Engineering a nanobody against Daphnia apolipoprotein D

The target is apolipoprotein D from Daphnia, a member of the lipocalin family, whose beta barrels typically carry small hydrophobic molecules. The site combines strands bearing aromatic, aliphatic and polar side chains with several loops, one of them rich in serine.

Target sequence: MPIHNKFLVVFVTAVQLLSPRVQSQVTFDQPCPKLDVVRDFDLHRYLGLWYEIESYPAVFSSFASCVTANYSLLADGNVRVINRSFNTSSKSFNMVDGIARLIEPPKGQAKLGVVFPSNSFSRPVPADGNYWVLDTDYTNYSIVWSCQTFNGKSIQFLWYLSRQRQPSESGLTFVHHRIDSFGLDQKFLKTMEQRNCPDAPASETSRPIRQQQPTRTSYYYREN

Starting nanobody sequence: QVQLVESGGGLVQAGGSLRLSCAASGSTSSIQEMGWYRQAPGKQRELVAAIIVGDLTDYADSVKGRFTISRGNAKNTVYLQMNSLSVEDTAVYYCAALVQLPGGFLFSLSGYDYWGQGTQVTVSS

All effects on binding described here come from computed structures, and none has been measured in the laboratory. Residues are numbered sequentially along each chain, without an antibody numbering scheme.

In the starting model, the binder's CDR3 lays Phe105, Leu106 and Phe107 against the target's strands. CDR2 meets target Phe150 and Ile155, while Glu33 of CDR1 forms a salt bridge with target Arg123. Each step mutates the baseline, meaning the best design so far, and is compared with it.

The first step combines D58N in CDR2 with G104D in CDR3, and predicted binding is greatly reduced. In the baseline, binder Asp58 rests on target Phe150 and pairs with Arg222, while binder Gly104 grazes a patch that includes target Glu52. Removing a salt bridge or placing one acid near another could each be costly, but the mutant cannot be placed reliably on the target, so neither explanation can be checked. Both mutations are discarded.

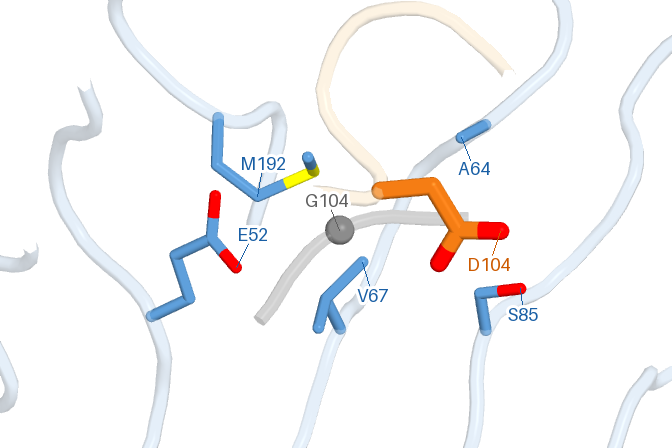
G104D, with the old residue in gray, the new one in orange and target Glu52, Ala64, Val67, Ser85 and Met192 in blue. In every panel, a dashed line is a polar contact in that particular model; the text follows the consensus of the predictions, so the two can differ.

The CDR3 mutation S110G is computed to be favorable. Binder Ser110 lies against target Phe116, which glycine only brushes. The nanobody shifts: its Asp58 forms a salt bridge with target Arg123, its Gln100 hydrogen bonds to the backbone of target Val59, and its Leu56 reaches target Ser154, although its Gln32 leaves target Phe60. A smaller, more flexible residue may let the loops settle better. S110G enters the baseline.

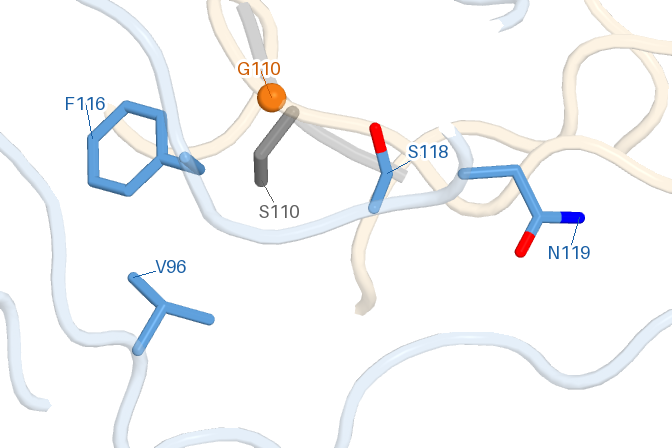
S110G beside target Val96, Phe116, Ser118 and Asn119.

With Q32F in CDR1, the nanobody is predicted to bind better. Glutamine contacts target Val59, whereas phenylalanine also reaches Gln25, Ile155 and Phe157. This largely hydrophobic patch probably suits an aromatic ring better than an amide. Binder Tyr37, in the framework, also gains a hydrogen bond to the backbone of target Ser122. The baseline now carries S110G and Q32F.

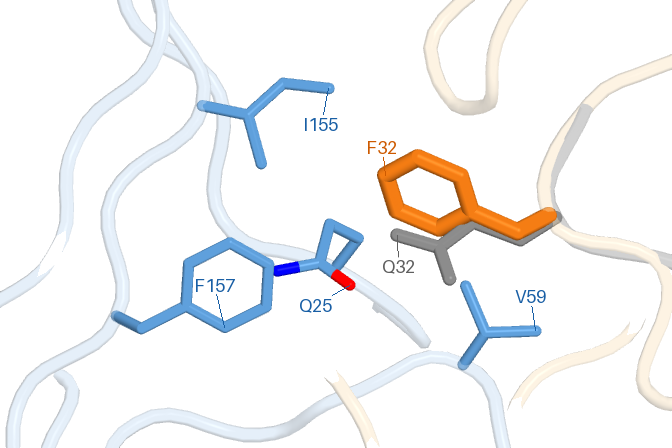
Q32F among target Gln25, Val59, Ile155 and Phe157.

D113Y in CDR3 leaves predicted binding essentially unchanged. Binder Asp113 hydrogen bonds to the target loop at Ser120, Phe121 and Ser122. Tyrosine gives up those bonds and lies against Phe121 and Ser122 instead, apparently an even exchange of polar contacts for packing. Aspartate is retained.

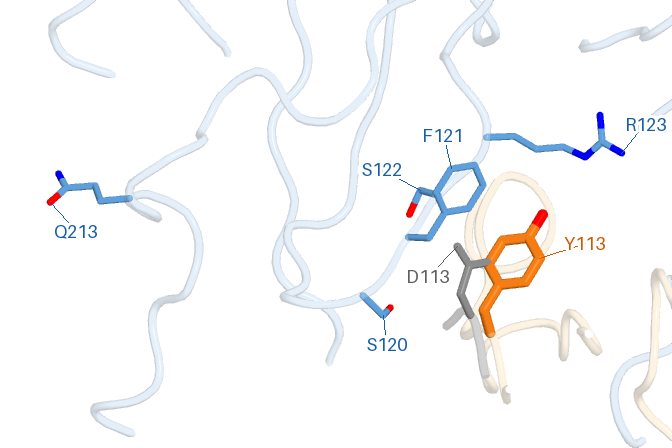
D113Y with the target loop from Ser120 to Arg123.

The next step pairs V53S in CDR2 with G111S in CDR3 and is computed to be unfavorable. Binder Val53 touches target Gln25 and Val59, but serine keeps only Gln25. Binder Ser111 makes a backbone hydrogen bond to target Ser118, which glycine only skims, yet the pose moves and binder Tyr37 loses target Ser122. Lost hydrophobic contact or a stiffer loop could be responsible. The effects cannot be separated, and neither mutation is kept.

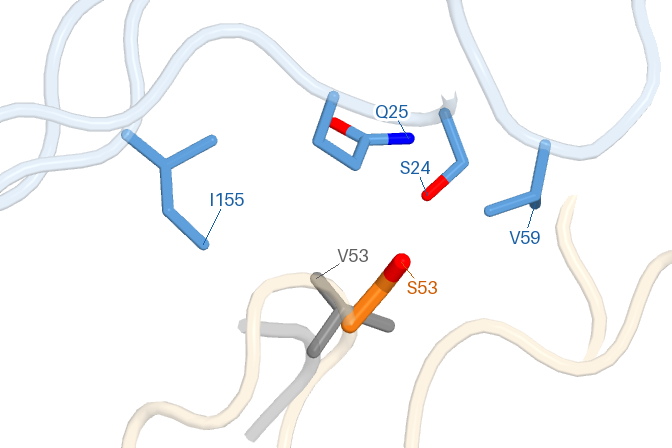
V53S near target Ser24, Gln25, Val59 and Ile155.

G104S in CDR3 reduces predicted binding. Glycine makes faint contact with target Ala64, while serine meets target Val96 in a shifted pose. Binder Leu106 and Phe107 lose their respective contacts with target Tyr71 and Asn83. Even a small side chain may disturb this part of the loop, which would also fit the earlier result involving aspartate. Glycine stays.

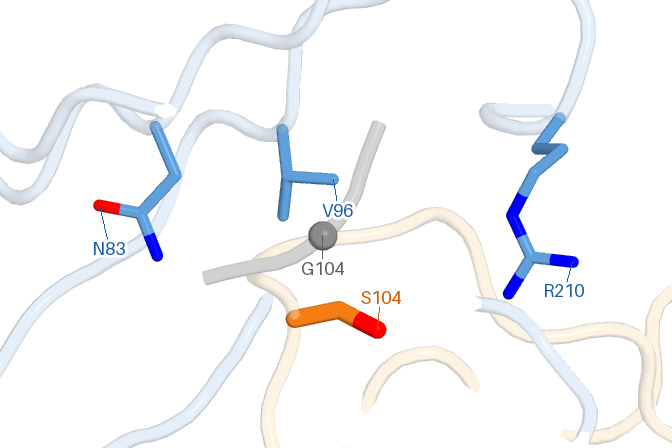
G104S with target Asn83, Val96 and Arg210, the old binder superimposed on the new pose.

A nanobody carrying E33D in CDR1 and F105R in CDR3 is predicted to bind much worse. The shorter acid keeps the salt bridge to target Arg123 but no longer packs against it. Binder Phe105 sits among target Val67, Ala69, Trp159 and Leu161, whereas arginine leaves them, pairing with target Glu52 and hydrogen bonding to Ser55 as the pose shifts. The new polar bonds may not repay the lost hydrophobic packing, though either mutation could contribute. The pair is dropped.

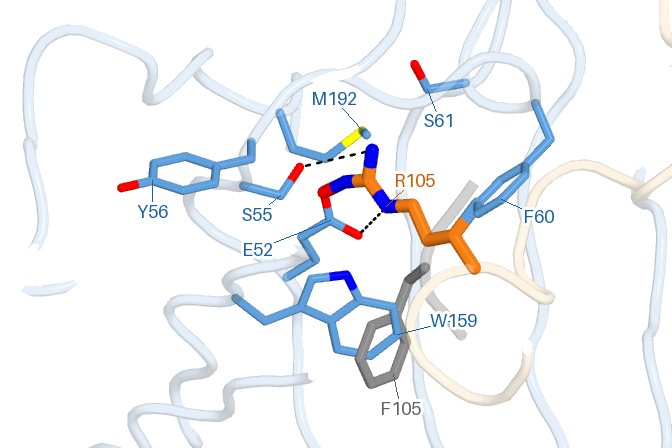
F105R with target Glu52, Ser55, Phe60 and Trp159.

D113N is computed to be unfavorable. Asparagine resembles aspartate in shape, yet it loses the hydrogen bonds to the target loop from Ser120 to Ser122 and scarcely reaches Asn119 in the altered pose. It seems to offer neither the carboxylate's bonding nor the compensating surface of a ring. The baseline stands.

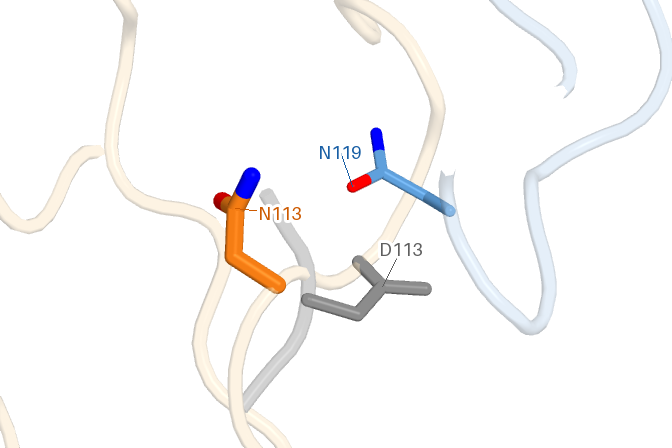
D113N near target Asn119, with the old binder overlaid on the new pose.

With D113F, predicted binding stays about the same. Like tyrosine, phenylalanine replaces the hydrogen bonds with packing against target Phe121 and Ser122. The agreement suggests that the ring provides the compensation and that tyrosine's hydroxyl matters little. Aspartate again remains.

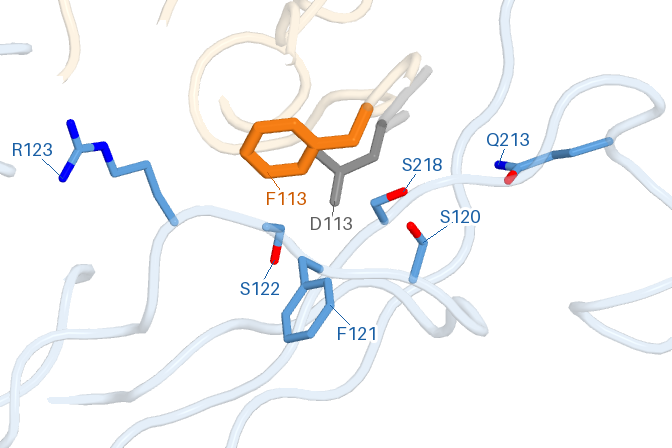
D113F alongside target Ser120, Phe121, Ser122 and Arg123.

Combining L98R and F105P in CDR3 makes no clear difference to predicted binding. Binder Leu98 hardly engages the serine-rich loop, while arginine contacts target Phe121 but brings its positive charge close to Arg123. Binder Pro105 keeps contact with target Trp159 and Leu161, and its backbone hydrogen bond goes to target Asn83 instead of Glu52. The pose shifts, and gains and losses may cancel. Neither mutation is adopted in this step.

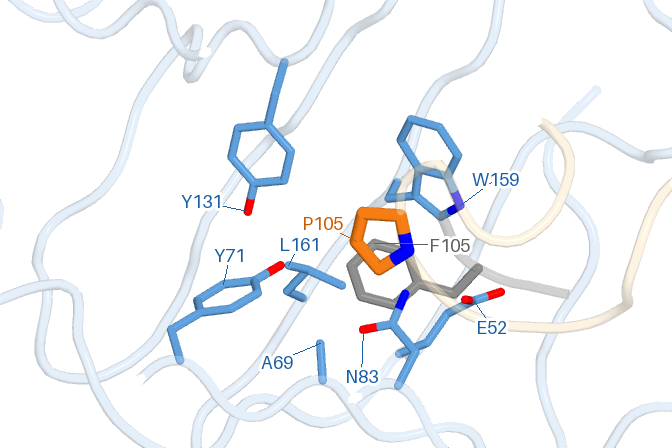
F105P with target Glu52, Asn83, Tyr131, Trp159 and Leu161.

Predicted binding is sharply reduced by L56Q in CDR2. Binder Leu56 nestles among target Thr27, Phe150, Lys153, Ser154 and Ile155. The mutant yields no dependable model of the complex, so its contacts are unknown, but a polar amide is plausibly a poor substitute in this closely packed position. Leucine is kept.

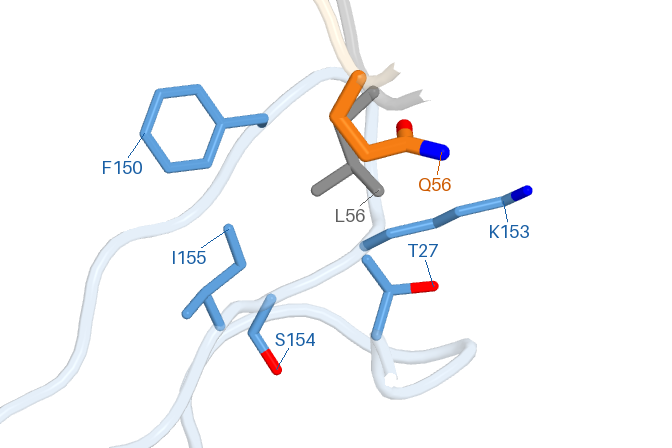
L56Q among target Thr27, Phe150, Lys153, Ser154 and Ile155.

D58P, also in CDR2, is computed to be strongly unfavorable. Proline still touches target Phe150 but cannot form the salt bridge to Arg123, and binder Tyr37 loses target Ser122 as the pose moves. Both steps that remove this acid fare badly, suggesting that its charge matters, although the first includes another mutation and proline may also distort the backbone. The mutation is rejected.

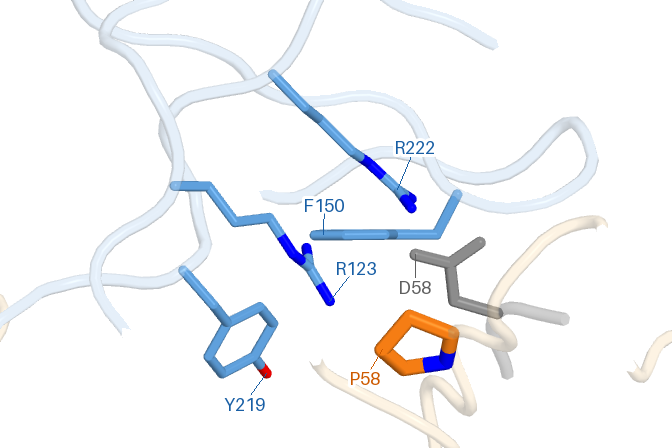
D58P with target Arg123, Phe150, Tyr219 and Arg222.

When S30G in CDR1 accompanies F105P, predicted binding is improved. Binder Ser30 rests on target Phe60, which glycine only brushes. Binder Pro105 contacts target Ser55 and makes a backbone hydrogen bond to Trp159. Its neighbor Leu106 leaves target Tyr71 and Tyr131 and takes over part of the phenylalanine's role, meeting target Val67 and bonding through its backbone to Glu52, as well as to Asn83. This rearrangement may explain the gain, but proline paired with L98R gives no net benefit, so neither mutation can be credited alone. Both join the baseline.

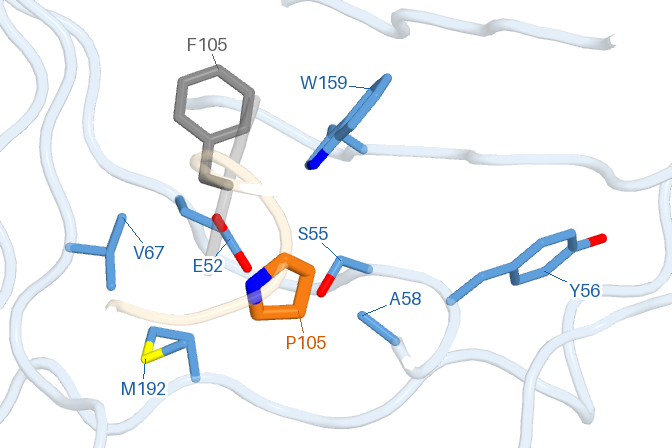
F105P with target Glu52, Ser55, Val67 and Trp159.

The G110Y variant is predicted to bind worse. Where glycine skims target Phe116, tyrosine presses against it and hydrogen bonds to Asn130. However, binder Leu106 loses its backbone bond to target Glu52, and binder Tyr37 no longer packs against target Ser122. Both serine and tyrosine trail glycine here, suggesting that a side chain gains local contact at the expense of the wider fit. Glycine is retained.

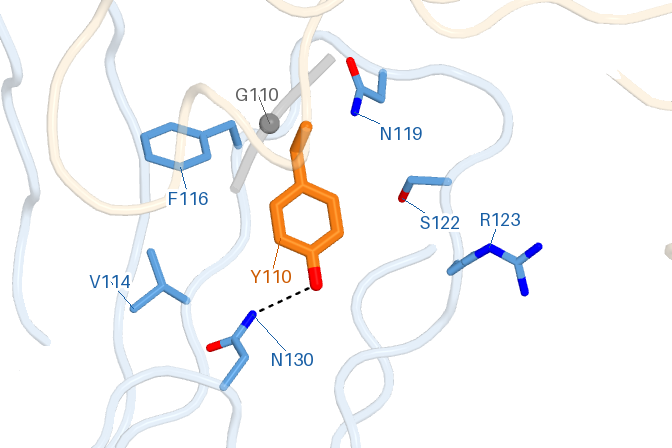
G110Y near target Val114, Phe116, Ser122 and Asn130.

The best design overall carries S30G, Q32F, F105P and S110G. It is predicted to bind far better than the starting nanobody, and its interface is modelled with confidence.

Final nanobody sequence: QVQLVESGGGLVQAGGSLRLSCAASGSTSGIFEMGWYRQAPGKQRELVAAIIVGDLTDYADSVKGRFTISRGNAKNTVYLQMNSLSVEDTAVYYCAALVQLPGGPLFSLGGYDYWGQGTQVTVSS

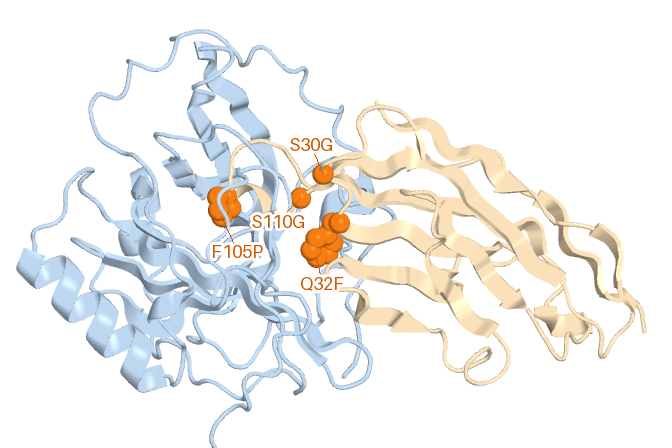
The final complex, with the target in pale blue, the binder in pale orange and the side chains that differ from the start as orange spheres.

Against this target, the predictions favor hydrophobic anchors supported by well-placed acids. Binder Phe32 covers target Ile155 and Phe157, binder Leu56 fits beside target Phe150, and binder Leu106 and Phe107 lie on the strands around target Asn83. Binder Glu33 and Asp58 both pair with target Arg123. Binder position 113 accepts aspartate or an aromatic ring against the serine-rich loop, but asparagine is disfavored.

The predictions also favor glycine at binder positions 104 and 110, and proline at 105 together with glycine at 30. They argue against a polar replacement for Leu56, loss of the acid at 58, and the combinations E33D with F105R and V53S with G111S. A new side chain in CDR3 is best judged by the whole modelled interface, since a local gain often comes with losses elsewhere.